# Fitting a Helix to a YqeY-like Protein

How do you grip a surface where greasy side chains sit among charges of both signs? The target here, a YqeY-like protein from Bacillota, offers a helical face that mixes methionines and a phenylalanine with arginines and glutamates. A partner has to cover the nonpolar parts while giving nearby charges either water or suitable company.

Our starting point is a 79-residue minibinder that meets this face mainly with its second helix. All structures and binding effects here are computed, and only experiments could confirm them.

Target sequence: MSLKEELLQDMKAAMKAKEAGKTALSVIRMVRSSIRNTEIDGKCELDDAGVGAVIAKEMKQRKESLAEFEKAGRSDLVEETKAEMAVLEKYMPKQLTADEIHQIVNDAVAGQSGLKMGDVMKLVMPKVKGKADGKLVSQIVREILQNN

Starting binder: SEERRRRLFRRFLEEVKKFAQQAKLLEALLKESPDNPEISEIIKHELNAAFAEFRRKTQEFIAEAEELEEEEEEEEEEQ

The predicted pose of the binder on its target:
């Protein structure tokens, strides 16, 4: 069963759960809307990897909002955002560890010299997109370039 | 389905009004305290949170509106 099919089934289940499914329903609707818009803009159909990338983007947006809500003391929105993130967690693609990112970067730059940050990021980003925090990837690339 | 559409629109209209009132209030506060960095920082955080909240409510509205459109298209095709 594809991730798209799972999302559709879970949306229908959330509708039947009424109040208990309200947060899940809202989040799944937003994910399905983002998938649809991505497919329209790209004139394609996303596979599970592409759907996973959309979900990772949705999670990232919520982490950023969470930080803003915390700074403003909006505990109501903090709790609501955390509940949304808990729903998204079910569908999240497996995230790369720092060690796995180090290995990917080391493999990408192996046998090459004179690479700059931008060169390395172009090589690494396709392999980690949707599976790692961009800030963490940048930090690891920077560390590797400093030591080599 | 027309009733669902009207409720959805009214819910979102309230969010638009809320955001507009928050923005107007924060702008007025900035004009009354232009050189106080502590007040400016508080207003910055409140404005950022207001934007993030409104962005989320807009996303919710768009997703629900698109779902209603899909349901109506499916009903028409079945007839």
């Amino acid at each position: 069963m594809s991730l798209k099919e799972e999302l559709l089934q879970d949306m229908k289940a959330a509708m039947k759960a009424k109040e208990a499914g309200k947060t899940a329903l809202s989040v799944i609707r937003m994910v399905r809307s983002s998938i649809r818009n991505t497919e329209i803009d790209g004139k394609c159909e996303l596979d599970d990897a592409g759907v996973g990338a959309v979900i990772a983007k949705e999670m990232k947006q919520r982490k950023e909002s969470l930080a803003e809500f915390e700074k403003a003391g909006r505990s109501d929105l903090v709790e609501e955002t955390k509940a949304e993130m808990a729903v998204l967690e079910k569908y999240m693609p497996k995230q790369l560890t720092a060690d796995e990112i180090h290995q990917i970067v080391n493999d990408a730059v192996a046998g090459q010299s004179g690479l700059k940050m931008g060169d390395v990021m172009k090589l690494v980003m396709p392999k980690v997109k949707g599976k790692a925090d961009g800030k963490l990837v940048s930090q690891i690339v920077r560390e590797i370039l400093q030591n080599n | 389905s027309e009733e669902r559409r009207r409720r959805l629109f009214r819910r979102f209209l309230e969010e638009v009004k809320k955001f507009a009132q928050q923005a107007k209030l924060l702008e007025a506060l900035l004009k009354e305290s232009p050189d106080n960095p502590e007040i400016s920082e508080i207003i910055k955080h409140e404005l950022n949170a207001a934007f993030a909240e409104f962005r989320r409510k807009t996303q919710e509205f768009i997703a629900e509106a698109e779902e209603l459109e899909e349901e109506e298209e499916e009903e028409e095709e079945e007839q």

Each design makes swaps in the binder and is compared with the current lead, initially the starting sequence.

## 1. Asn48Gly and Gln59Met

Q: Asn48 hydrogen-bonds to target Glu68, while Gln59 rests on target Met30 and hydrogen-bonds to Glu58. What happens with glycine and methionine there?

A: This design is expected to be a much weaker binder, and the lead stays. Both new residues only graze the target, and both hydrogen bonds disappear. Glycine may also loosen the helix, though the two swaps' effects cannot be separated.

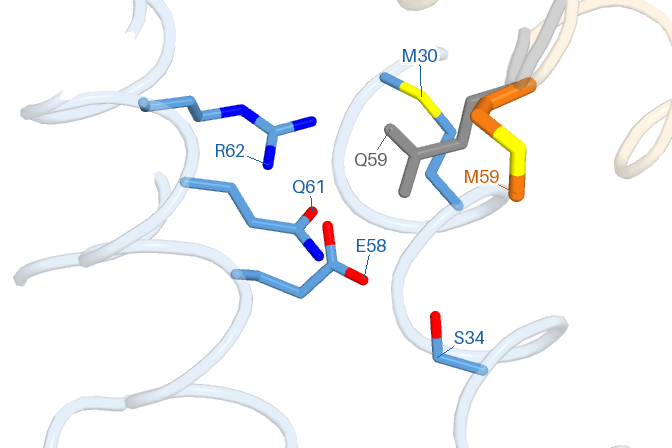
Gln59Met near target Met30, Glu58 and Arg62, with the old side chain in gray, the new one in orange and target residues in blue. In every panel, a dashed line is a polar contact in that particular model; the text counts only contacts that most of the models share.

## 2. Arg56Met and Ala63Gly

Q: Arg56 lies against target Met30 and Arg62, hydrogen-bonds to Ser65 and pairs with Glu84. Ala63 sits on target Arg29 and Met30. How do methionine and glycine compare?

A: A much weaker binder is expected, so neither swap is kept. Met56 settles on target Phe69 and Glu80 without arginine's polar links, and Gly63 makes little contact. Either loss could matter.

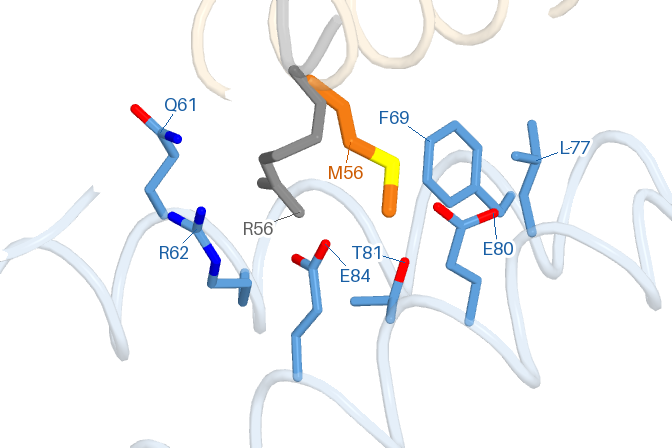
Arg56Met among target Arg62, Phe69, Glu80 and Glu84.

## 3. His45Asp and Asn48Ile

Q: His45 leans on target Lys71, and Asn48 bonds to target Glu68. What do an acid and a branched hydrocarbon do here?

A: The design is expected to bind about as well as the lead, which stays. Asp45 adds a salt bridge to Lys71, while Ile48 touches Glu68 without a hydrogen bond. Gain and loss may cancel, or both may count for little.

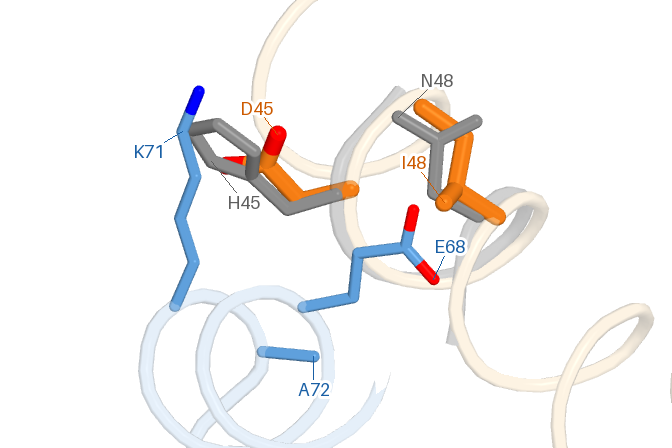
His45Asp and Asn48Ile beside target Glu68, Lys71 and Ala72.

## 4. Asn48His and Glu64Trp

Q: Asn48 meets target Glu68, and Glu64 forms a salt bridge with target Arg29. What if both become rings?

A: We expect a much weaker binder and keep the lead. The model cannot place this design reliably, leaving no contacts to interpret. Tryptophan's bulk and the missing negative charge are possible causes, but histidine may contribute.

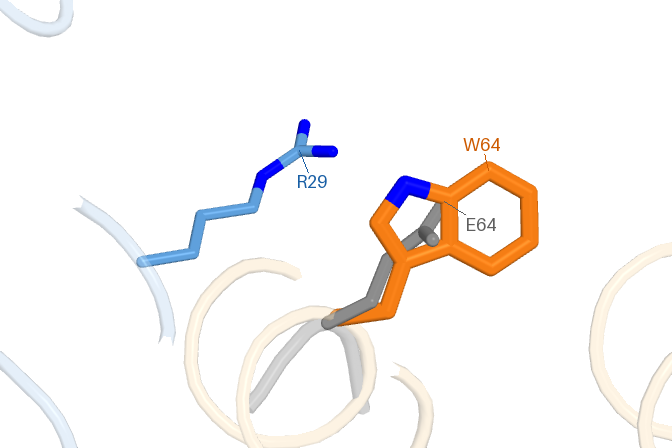
Glu64Trp beside target Arg29, with the variant overlaid on the earlier design's pose.

## 5. Ile62Pro and Glu66Asp

Q: Ile62 brushes target Ser33, while Glu66 hydrogen-bonds to it and pairs with target Arg36. How do proline and a shorter acid fare?

A: This pair is expected to make a much weaker binder and is dropped. Pro62 sits against Ser33, and Asp66 keeps the salt bridge but loses the hydrogen bond. Proline is the likelier culprit, since it lacks the backbone NH that a helix relies on.

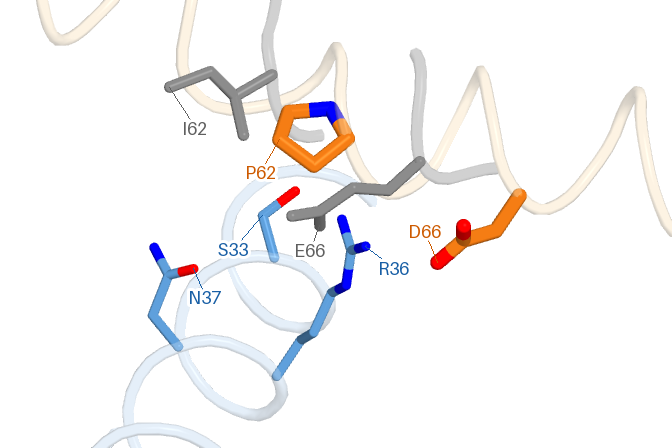
Glu66Asp and Ile62Pro near target Ser33, Arg36 and Asn37.

## 6. Ala52Val and Glu67Ala

Q: Ala52 touches target Phe69. Glu67 lies on target Met11 and Arg29, pairing with the latter. What follows from enlarging one and trimming the other?

A: Expected binding is essentially unchanged, and so is the lead. Val52 additionally reaches target Ser65, while Ala67 keeps only a touch on Arg29. Binder Glu70 picks up a salt bridge to target Arg32, which may offset the lost one.

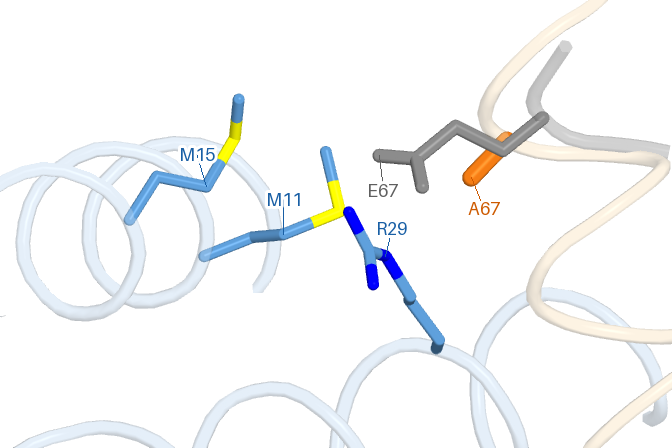
Glu67Ala near target Met11, Met15 and Arg29.

## 7. Ala52Pro and Ala63Asp

Q: Ala52 faces target Phe69, and Ala63 faces target Arg29 and Met30. What do proline and aspartate make of these spots?

A: The result is expected to be a much weaker binder, with no dependable pose, and the lead stands. Proline could bend the helix, and aspartate could force a charge against Met30. Either might be enough.

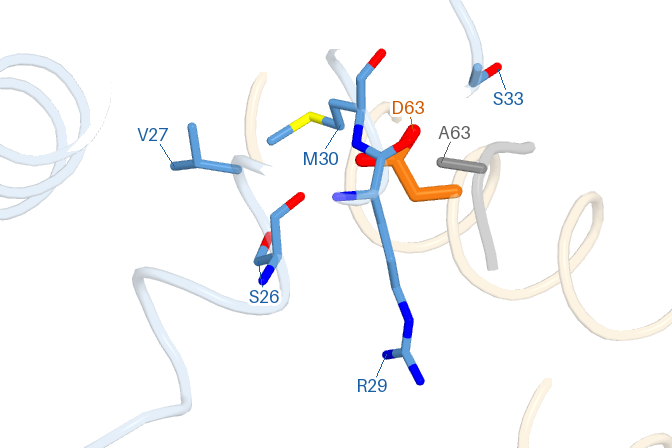
Ala63Asp near target Arg29, Met30 and Ser33, with the variant overlaid on the earlier design's pose.

## 8. Gln59Met and Glu64Asn

Q: Gln59 contacts target Met30 and Glu58, and Glu64 pairs with target Arg29. How does the design respond to methionine and a neutral amide?

A: It is expected to be a weaker binder and is set aside. Both new side chains make only glancing contact, losing the hydrogen bond and the salt bridge. Binder Arg56 and Glu60 also come off Met30, so poorer coverage of that methionine may contribute.

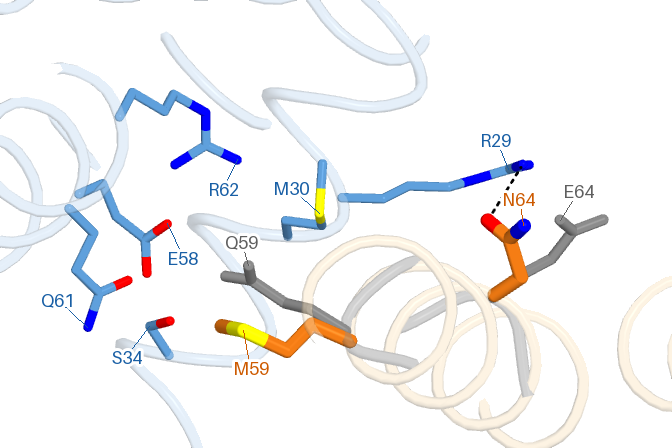
Gln59Met and Glu64Asn around target Arg29, Met30 and Glu58.

## 9. Glu60Arg and Glu66Asp

Q: Glu60 covers target Met30, close to target Glu80 and Glu84. Glu66 links to target Ser33 and Arg36. What comes of reversing one charge and shortening the other?

A: This design is expected to be a stronger binder and becomes the current lead. Arg60 still covers Met30 and now forms salt bridges with Glu80 and Glu84. Asp66 nestles against Ser33, hydrogen-bonding to it and making a backbone hydrogen bond with Arg36. Turning repulsion into attraction at position 60 is the likeliest reason, although the swaps arrive together.

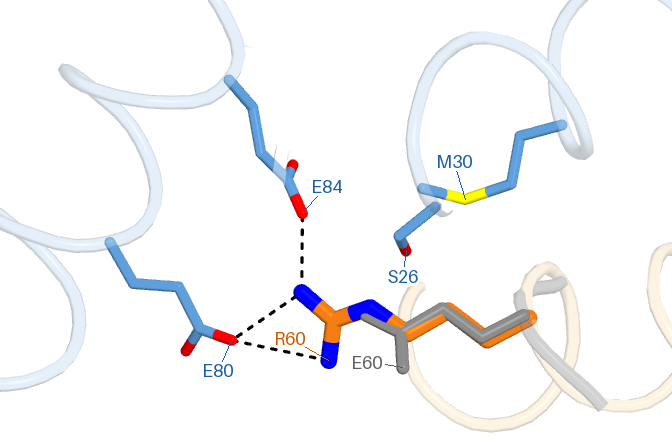
Glu60Arg with target Ser26, Met30, Glu80 and Glu84.

## 10. Arg56Lys and Asp66Glu

Q: Arg56 spans target Met30, Arg62, Ser65 and Glu84, and Asp66 engages target Ser33 and Arg36. Does side-chain shape matter when the charges stay the same?

A: Apparently so: a weaker binder is expected, and the lead holds. Glu66 regains its salt bridge to Arg36. Lys56 pairs with target Glu80 and Glu84 but gives up Met30, Arg62 and Ser65, and binder Arg60 leaves Met30 too. Arginine's broad, flat tip may offer more than charge.

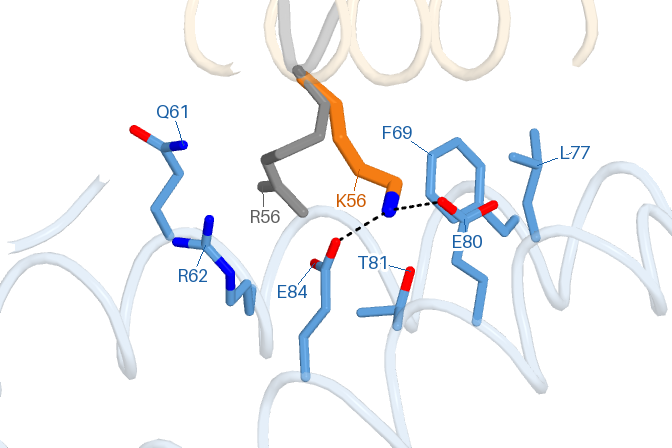
Arg56Lys among target Arg62, Phe69, Glu80 and Glu84.

## 11. Glu46Pro and Glu67Ile

Q: Glu46 skims target Ala72, and Glu67 pairs with target Arg29. What happens with proline and isoleucine?

A: Expect a much weaker binder, with neither swap carried forward. Pro46 remains at the fringe, and Ile67 touches Arg29 without a salt bridge. Since design 6 tolerates losing that bridge, helix disruption by proline is the more plausible cause.

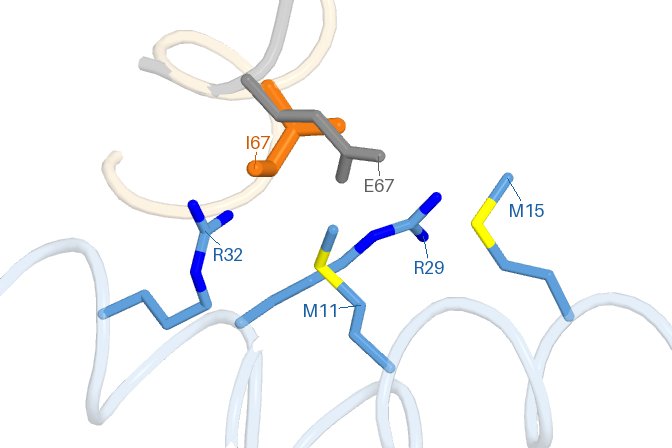
Glu67Ile near target Met11, Met15, Arg29 and Arg32.

## 12. His45Asn and Glu67Phe

Q: His45 rests on target Lys71, and Glu67 pairs with target Arg29. How do a small amide and an aromatic ring perform?

A: Together they are expected to give a stronger binder, which takes over as the current lead. Asn45 simply maintains the Lys71 contact. Phe67 spreads across target Met11, Met15 and Arg29, covering methionines that neither alanine nor isoleucine reaches. That nonpolar contact probably explains the gain, though it is not tested alone.

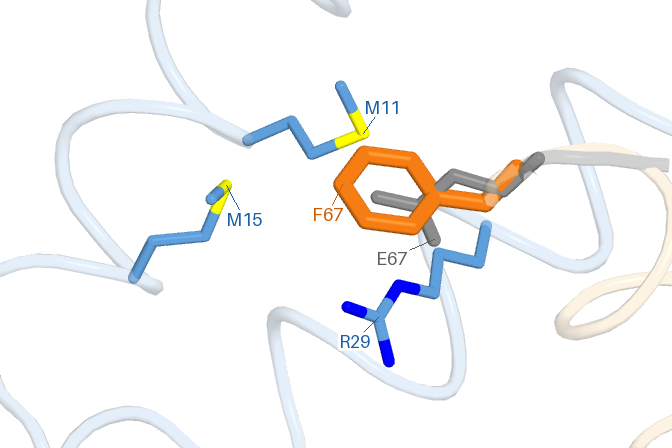
Glu67Phe against target Met11, Met15 and Arg29.

## 13. Ala49Leu and Arg56Lys

Q: Ala49 sits on target Phe69, and Arg56 reaches target Met30, Arg62, Ser65 and Glu84. What if leucine and lysine replace them?

A: The lead stays, as this is expected to be a much weaker binder. Leu49 adds contact with target Ala72, but binder Glu53 loses Phe69, which suggests crowding. Lys56 keeps Glu84 and shifts toward target Phe69, Leu77 and Glu80, again abandoning Met30 and Ser65.

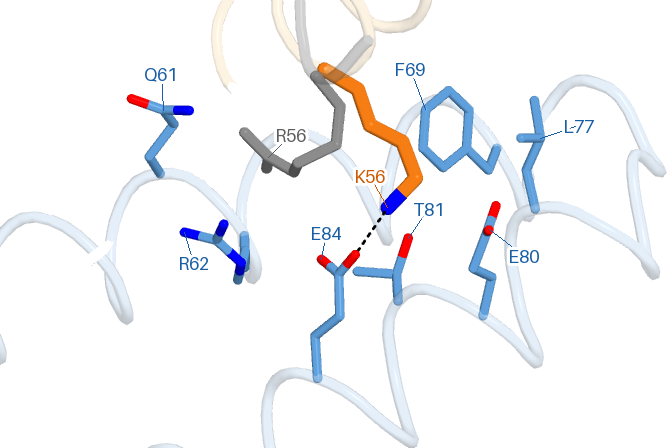
Arg56Lys near target Phe69, Leu77, Glu80 and Glu84.

## 14. Gln59Met and Ala65Leu

Q: Gln59 now touches target Met30 and hydrogen-bonds to Glu58 and Arg62, while Ala65 has no lasting target contact. What do two larger nonpolar residues do?

A: No real change in binding is expected, and the lead is retained. Met59 hardly reaches Met30, and Leu65 stays clear of the target. Gln59's hydrogen bonds therefore look dispensable here, hinting that the accompanying swaps matter in designs 1 and 8.

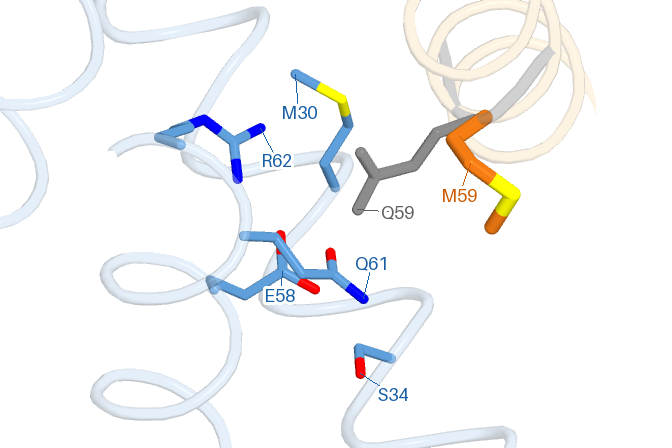
Gln59Met near target Met30, Glu58 and Arg62.

## 15. Ile62Thr and Asp66Ser

Q: Ile62 grazes target Ser33 and Asn37, and Asp66 bonds with target Ser33 and Arg36. How do small hydroxyl side chains compare?

A: The design is expected to be about as strong a binder as the lead, which remains in place. Thr62 has no steady contact, and Ser66 only skims its neighbors. Asp66's bonds seem to add little, pointing further to Arg60 as the source of design 9's gain.

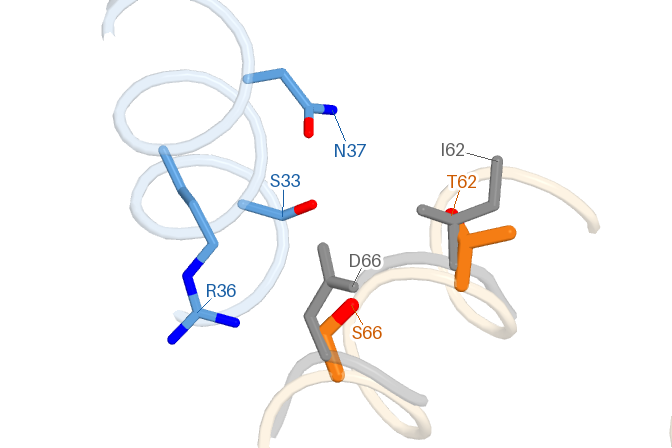
Asp66Ser and Ile62Thr beside target Ser33, Arg36 and Asn37.

## 16. Ala63Val and Glu73Asp

Q: Ala63 lies against target Arg29 and Met30, and Glu73 pairs with target Arg36. What is the effect of widening one and shortening the other?

A: A much weaker binder is expected, so both are discarded. Asp73 loses the salt bridge. Val63 adds contact with target Ser33, but binder Arg56 and Arg60 both lose Met30, suggesting that valine wedges the helices apart.

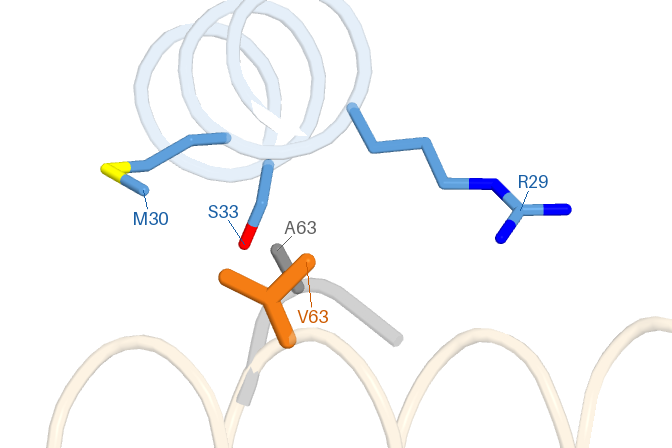
Ala63Val against target Arg29, Met30 and Ser33.

## 17. Ala49Asp and Arg55Gly

Q: Ala49 contacts target Phe69, and Arg55 lightly touches target Ser65. What do aspartate and glycine bring?

A: This design is expected to be a much weaker binder and does not replace the lead. No trustworthy pose emerges. Burying a charge against Phe69 would be costly, and glycine could destabilize the helix.

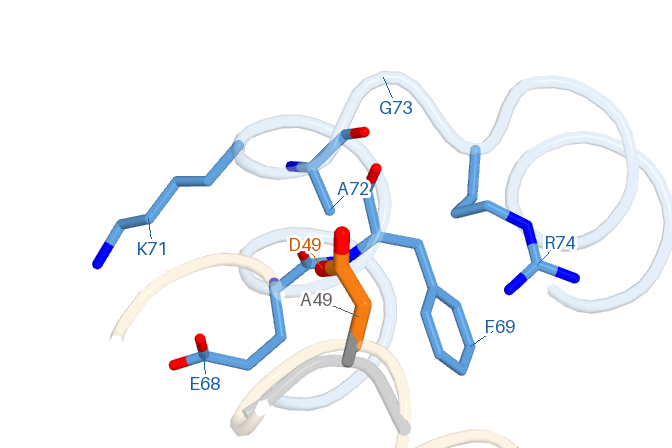
Ala49Asp near target Glu68, Phe69 and Ala72, with the variant overlaid on the earlier design's pose.

## What this target wants

The best overall is design 12, carrying His45Asn, Glu60Arg, Glu66Asp and Glu67Phe. It has a confidently modelled interface and is expected to be a much stronger binder than the start.

Final binder: SEERRRRLFRRFLEEVKKFAQQAKLLEALLKESPDNPEISEIIKNELNAAFAEFRRKTQRFIAEADFLEEEEEEEEEEQ

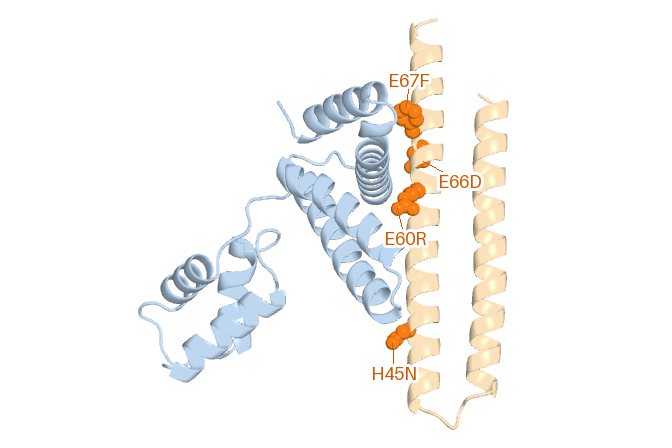
The final complex, with the target in pale blue, the binder in pale orange and side chains that differ from the start as orange spheres.

The predictions favor an intact helix with arginines at binder positions 56 and 60, covering target Met30 while pairing with the Glu80 and Glu84 patch. At 67 they favor an aromatic ring across target Met11, Met15 and Arg29. Alanine suits 49 and 63, where space looks tight, while 52 also accepts valine.

Around this core, binder Glu53 meets target Phe69, Leu77 and Arg74, and binder Glu69, Glu70 and Glu73 pair with target Arg32 and Arg36. Positions 45, 59 and 66 appear more forgiving.

Because every swap comes paired, individual blame remains an inference. Still, the predictions argue against proline or glycine in this helix, bulk or charge at 49 and 63, replacing Arg56 or Glu64, and an acid at 60 facing the target's own acids.